# Minibinder variants against a BlaI/MecI/CopY family regulator

## The starting design

The starting design was a 90-residue helical minibinder with no reliably modelled position on its target, a BlaI/MecI/CopY family transcriptional regulator from Mycobacteriales. All structures and changes in binding described here were computed, not measured.

Target sequence: MNTSLEVSGTDLRYLLTAYLLEHGPATVDELVDALTYHGFRTVGRASKSVSDALRWERARGRVIRFRRGRYRPGSMPRATEHRIFKRVRALHDEVAELSRRGGHGRTQPNFPAA

Starting binder sequence: EESPRELFRRYLPEMRRDYEELQRRAESGESDLTSEEIQILDRYEDVERIIEQGGGSPSPPPPPSSFESYLQQRINILRWLIDNIERYLQ

Co-folded model of the target and the binder:
Amino acid sequence: MNTSLEVSGTDLRYLLTAYLLEHGPATVDELVDALTYHGFRTVGRASKSVSDALRWERARGRVIRFRRGRYRPGSMPRATEHRIFKRVRALHDEVAELSRRGGHGRTQPNFPAA
Amino acid sequence: EESPRELFRRYLPEMRRDYEELQRRAESGESDLTSEEIQILDRYEDVERIIEQGGGSPSPPPPPSSFESYLQQRINILRWLIDNIERYLQ
């Protein structure tokens, strides 16, 4: 079983905005890769889900599309930034917890999953 | 530890007041947002998140339209939130 956490809606939006705040400009493909690397997956087609989420964050001014397919962080109040990072840390904690539970039979080197 | 029902009951009157104020501003022909109005959706994102995660969810909020003002977008989103809370509480 894959130990990935499905994210959508506000949670997906927060992950993308936090990534841009921490790492600077990125493409949709780079954002999809970052989600996968950190143990997240989207609902449906990843590129579409990410693009749609970015459109919502653009409407709030948190994300700016400065070139075709390229996004950078916009601006937001400090309280909003804090709330986003707090939620993002909780999501990463959820992934870690999922891996711990999902890895029950695989925490030992010689213990096969089957 | 606040239940979703308690949280919704707490937020609903405030959301209604915000919704009505934005409608009044739109009716007066305003399309620009004040600093407070820019951040109005931030105030209710915890509610939005809980609605998104709840079972028996209604339709998701519409994506922003290029033909709508930012003021009208906030009105539409607030209306959607209020409708969902009212449905949940009924």
């Amino acid at each position: 079983m894959n130990t990935s956490l499905e994210v959508s809606g506000t949670d997906l939006r927060y992950l993308l905005t936090a990534y841009l705040l921490e790492h600077g400009p990125a493409t949709v493909d780079e954002l999809v890769d970052a989600l996968t690397y950190h143990g997240f997956r989207t609902v449906g087609r990843a590129s579409k889900s990410v693009s749609d989420a970015l459109r919502w964050e653009r409407a709030r001014g948190r994300v700016i599309r400065f070139r075709r397919g390229r996004y950078r962080p916009g601006s937001m109040p400090r309280a909003t930034e804090h709330r986003i990072f707090k939620r993002v840390r909780a999501l990463h904690d959820e992934v870690a917890e999922l891996s711990r539970r999902g890895g029950h039979g695989r925490t030992q080197p010689n213990f096969p999953a089957a | 530890e606040e239940s979703p029902r308690e949280l919704f009951r707490r937020y609903l009157p405030e959301m209604r007041r915000d919704y009505e104020e934005l409608q009044r501003r739109a009716e007066s022909g305003e399309s620009d947002l004040t600093s407070e109005e820019i951040q109005i959706l931030d105030r209710y994102e915890d509610v939005e998140r809980i609605i998104e995660q709840g079972g028996g969810s209604p339709s998701p909020p519409p994506p922003p339209s290029s033909f709508e003002s930012y003021l009208q977008q906030r009105i539409n989103i607030l209306r959607w939130l209020i409708d969902n809370i009212e449905r949940y509480l009924q």

Each candidate carried one replacement in the binder and was compared with the baseline, the best design up to that point.

## Charged positions on helices 2 and 3

Glu45Val put a small hydrophobic side chain in place of a helix 3 acid, whose contacts were unknown without a settled pose. The replacement was predicted to be unfavorable for binding. The candidate also lacked a settled pose, so the lost negative charge was only a possible cause.

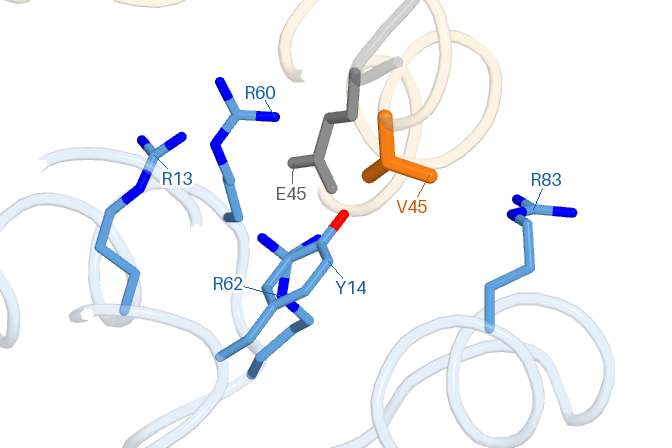
Glu45Val, with the old side chain in gray, the new one in orange, and target Arg13, Tyr14, Arg60, Arg62 and Arg83 in blue. The close-ups each come from a single predicted structure, whose polar contacts are dashed; the description keeps to bonds found in a majority of the models.

Asp42His exchanged a helix 2 acid, likewise without assignable partners, for an imidazole ring. Set against the baseline, this variant was a weaker predicted binder. Its placement stayed uncertain, though losing an acid may have reduced attraction to the arginine-rich target.

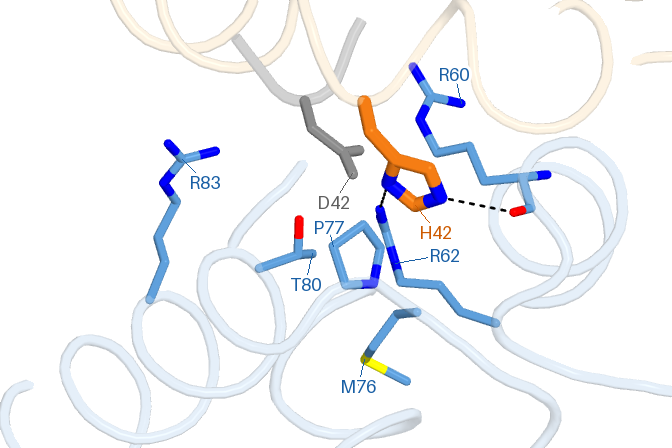
Asp42His with target Arg60, Arg62, Met76, Pro77, Thr80 and Arg83.

Arg49Glu reversed a charge on helix 3, where the arginine's contacts were undefined. Introducing it lowered computed binding. No dependable pose emerged to explain this, but extra negative charge alone did not seem sufficient.

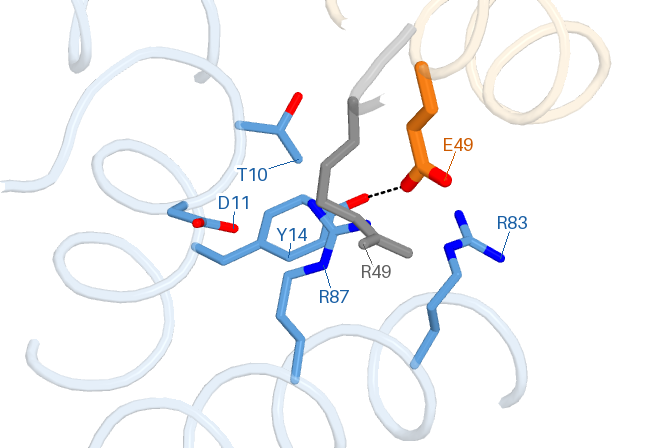
Arg49Glu with target Thr10, Asp11, Tyr14, Arg83 and Arg87.

Glu45Gln swapped the still unplaced glutamate for a neutral amide of similar size. It was modelled as unfavorable for binding. The pose remained unresolved, but the similar results for glutamine and valine pointed toward a need for the charge.

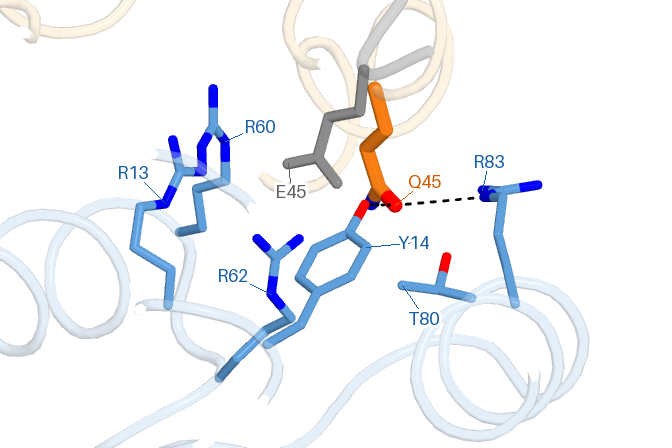
Glu45Gln with target Arg13, Tyr14, Arg60, Arg62, Thr80 and Arg83.

Glu48Ser shortened and neutralized another helix 3 acid with unknown partners. The variant was expected to bind more weakly than the baseline. It too could not be placed with confidence, leaving reduced electrostatic attraction as a tentative reason.

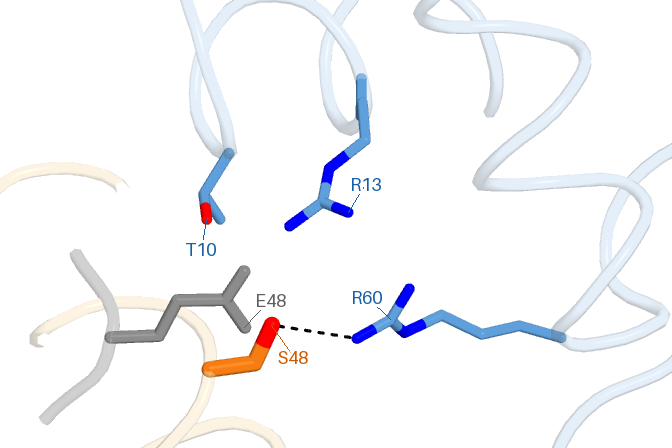
Glu48Ser with target Thr10, Arg13 and Arg60.

## The loops and helix 2

Pro64Gly replaced the last of a run of loop prolines, whose contacts could not be assigned. Introducing it raised predicted binding greatly, and the candidate became the baseline. The binder now had a defined pose, in which Gly64 only grazed target Arg55. Glycine's backbone freedom may have let the stiff loop and the helices settle against the target together.

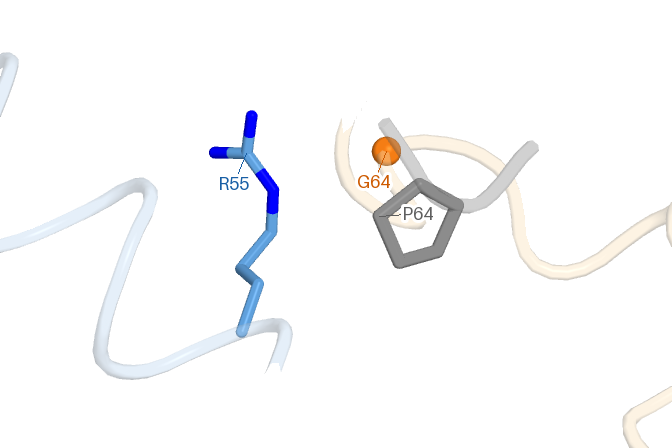
Pro64Gly near target Arg55, with the old binder overlaid on the new pose.

Ile38Val trimmed a helix 2 side chain that lightly touched target Arg60. It was predicted to be strongly unfavorable for binding. Valine kept the same marginal contact, so the interface did not explain the loss. Packing within the binder may have suffered.

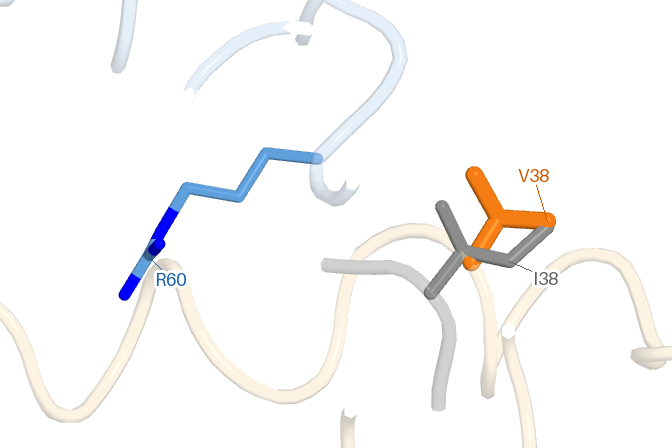
Ile38Val beside target Arg60.

Ser66Asp added an acid at a loop position with no lasting target contact. Against the baseline, the variant was a much weaker computed binder. The aspartate found no partner either, although binder Glu45 gained a salt bridge to target Arg83. These contacts left the decline unexplained.

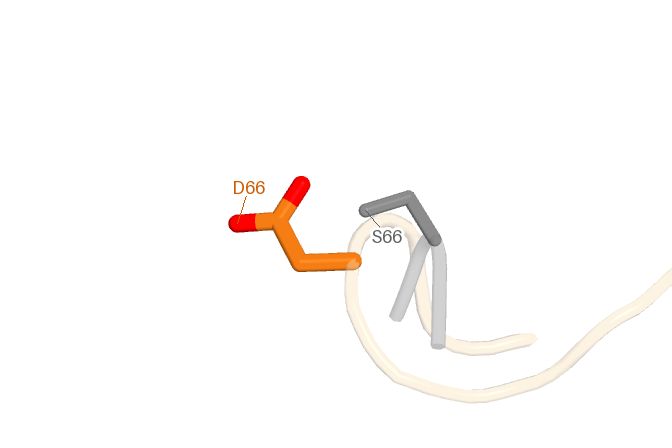
Ser66Asp, with no target residue near enough to draw.

Glu1Met changed the binder's first residue, which had no persistent hold on the target. Introducing it sharply lowered predicted binding. Methionine also stayed unengaged. Elsewhere, binder Glu45 gained a salt bridge to target Arg83, and binder Pro60 replaced Pro62 against target Trp56. Binder Arg49 lost its packing with target Arg87, and binder Gln53 its hydrogen bond to target Asp11. The effect was presumably indirect.

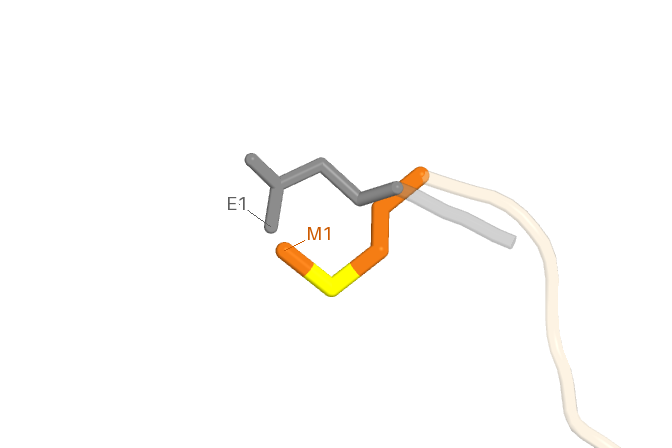
Glu1Met, with the old binder overlaid on the new pose and no target residue near enough to draw.

## Helices 3 and 4

Glu45Gln was tried again, now on the Pro64Gly baseline. Here the glutamate formed salt bridges with target Arg13, Arg60 and Arg62, and both hydrogen-bonded to and rested against target Tyr14, with the like-charged target Glu57 nearby. The replacement was computed to be highly unfavorable for binding. The candidate no longer had a reliable pose, probably because a neutral amide could not hold an arginine cluster as a carboxylate could. This also fitted the earlier valine result.

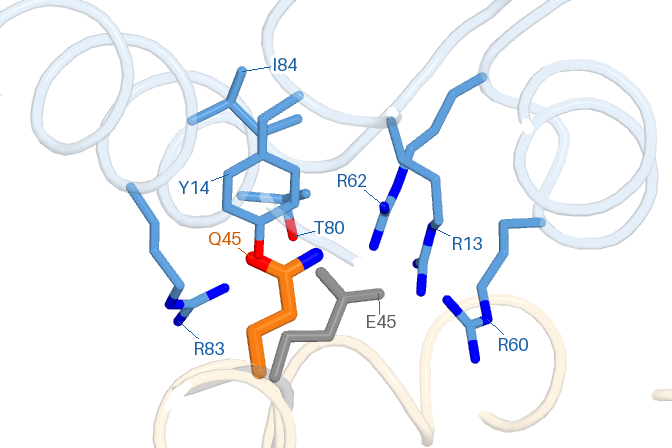
Glu45Gln overlaid on the earlier design's pose, with target Arg13, Tyr14, Arg60, Arg62, Thr80, Arg83 and Ile84.

Gln73Asp placed a shorter, charged side chain on helix 4, where glutamine brushed target Trp56 and Ala59. The variant was a far weaker predicted binder than the baseline. Aspartate made no sustained target contact, and binder Gln53 lost its hydrogen bond to target Asp11. The new residue was probably too short and too polar for this surface.

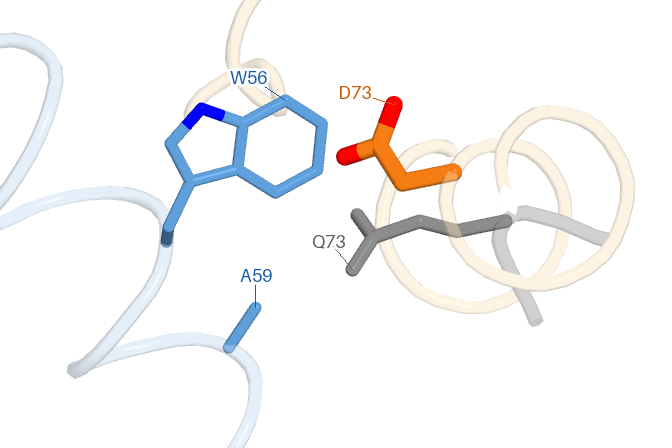
Gln73Asp with target Trp56 and Ala59.

Phe67Pro removed a helix 4 aromatic ring that had no regular contact with the target. Introducing it raised modelled binding, and it joined Pro64Gly in the baseline. Proline did not engage the target either, so the contacts offered no explanation. Proline often suits the first turn of a helix, and it may have steadied the junction with the loop.

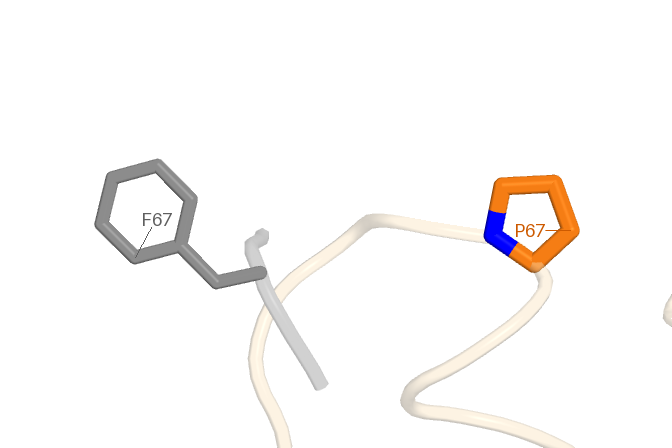
Phe67Pro, with the old binder overlaid on the new pose and no target residue within drawing range.

## Beside target Arg83

Arg43Trp put a bulky ring in the turn between helices 2 and 3, where arginine just reached target Arg83. It was predicted to be very unfavorable for binding. Tryptophan held no steady contact, and the hydrogen bond from binder Gln53 to target Asp11 disappeared. The ring may have disturbed the turn and shifted helix 3.

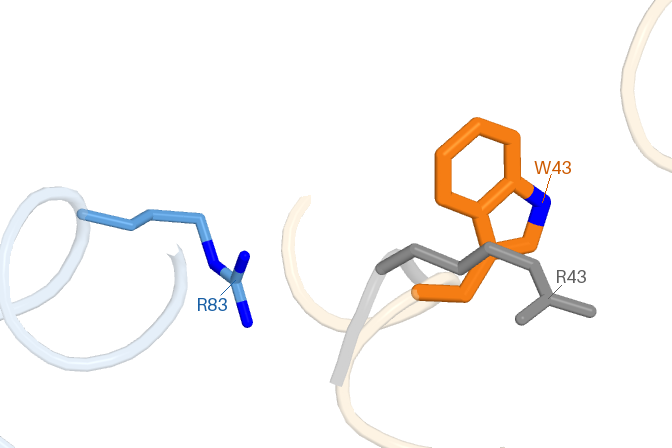
Arg43Trp near target Arg83.

Asp46Ser removed a helix 3 acid that skimmed target Arg83. Compared with the baseline, the variant was expected to bind far more weakly. Serine lost that contact, while binder Gln53 and Gln73 parted from target Asp11 and Trp56, respectively. The aspartate's charge may have helped even without a close salt bridge.

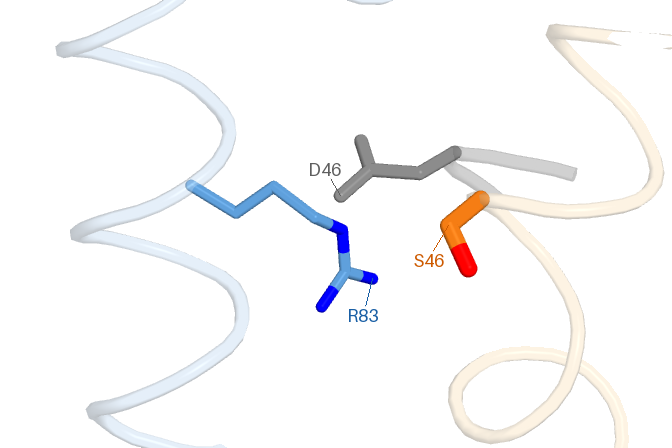
Asp46Ser near target Arg83.

## Across the target face, from Arg55 to Arg83

Pro62Arg replaced a loop proline that lay against target Asp52, Arg55 and Trp56. Introducing it lowered computed binding substantially. Arginine kept the packing with target Arg55 and Trp56 and formed a salt bridge to Asp52, but brought its charge close to target Lys48 and Arg55. Binder Pro63 gained contact with target Ala59, while binder Gln73 left target Trp56. Repulsion and lost loop rigidity plausibly outweighed the salt bridge.

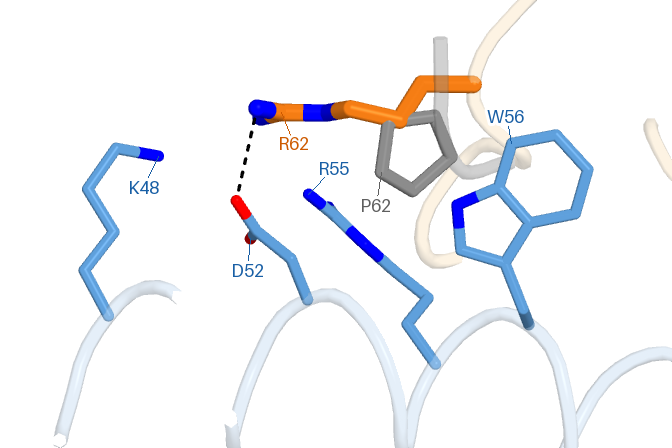
Pro62Arg with target Lys48, Asp52, Arg55 and Trp56.

Gln73Tyr put an aromatic ring where glutamine, in this baseline, rested on target Trp56. It was predicted to be favorable for binding and was carried forward. Tyrosine lay against target Arg60 and hydrogen-bonded to it. Binder Glu52 gained packing with target Thr10, and binder Pro60 gained packing and a backbone hydrogen bond with target Arg55. In exchange, binder Gln53 released target Asp11, and binder Pro62 left target Asp52 and Arg55. Tyrosine probably offered reach and a broad face that glutamine and aspartate lacked.

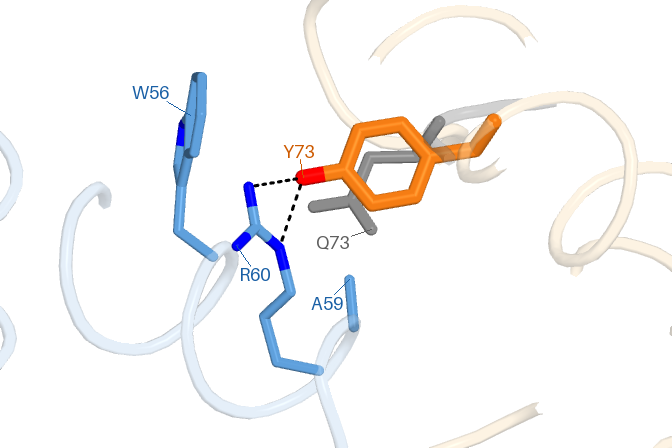
Gln73Tyr with target Trp56, Ala59 and Arg60.

Asp46Val made a hydrophobic residue of the acid that still grazed target Arg83. Set against the baseline, the variant was a weaker predicted binder. Valine kept that faint contact. Binder Gln39 and Asp42 gained packing with target Met76 and Pro77, respectively, and binder Arg49 formed a salt bridge to target Asp11. However, binder Asp42 lost its hydrogen bond to target Thr80 and its backbone hydrogen bond with Arg83, and binder Glu45 lost its salt bridge to target Arg60. As with serine, removing the acid seemed to unsettle polar contacts elsewhere.

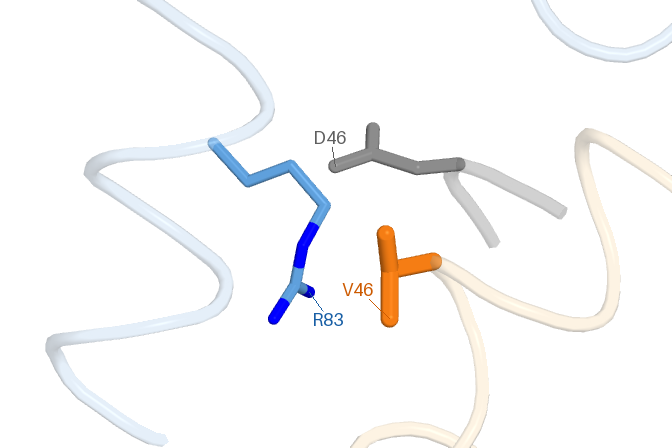
Asp46Val near target Arg83.

## The overall best design and the target's preferences

The best design was Pro64Gly/Phe67Pro/Gln73Tyr, which had a confidently modelled interface and far better predicted binding than the start.

Final binder sequence: EESPRELFRRYLPEMRRDYEELQRRAESGESDLTSEEIQILDRYEDVERIIEQGGGSPSPPPPGSSPESYLQYRINILRWLIDNIERYLQ

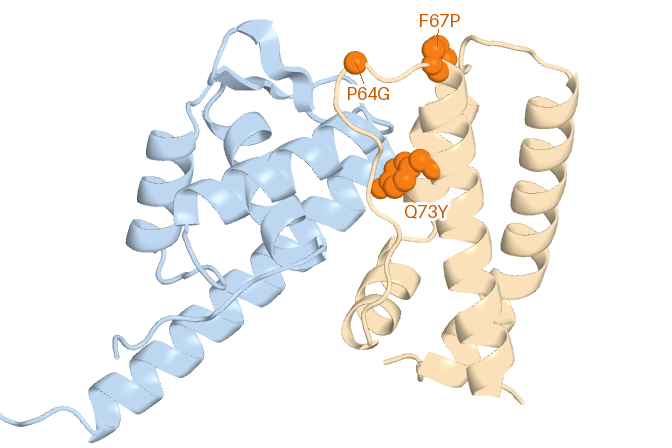
The final complex, with the target in pale blue, the binder in pale orange, and Pro64Gly/Phe67Pro/Gln73Tyr as orange spheres.

The predictions favored binder acids facing the target's arginines. Glu45 bridged target Arg13, Arg60 and Arg62 and hydrogen-bonded to Tyr14, Glu48 paired with target Arg13 and Arg60, and Asp42 engaged target Arg62, Thr80 and Arg83. Around them, binder Leu41 and Tyr73 covered target Arg60, binder Arg49 and Glu52 met target Thr10, and binder Tyr70 and Arg74 held target Ala59. In the loop, binder Pro60 and Pro63 lay against target Arg55.

The models also preferred glycine at binder position 64, proline at 67 and a long aromatic side chain at 73. They disfavored neutralizing the acids at 42, 45, 46 or 48, adding acids at 49, 66 or 73, and placing arginine at 62 beside the target's positive charges. Binder Glu1, Ile38 and Arg43 were better retained too, since having little target contact did not make a position safe to change.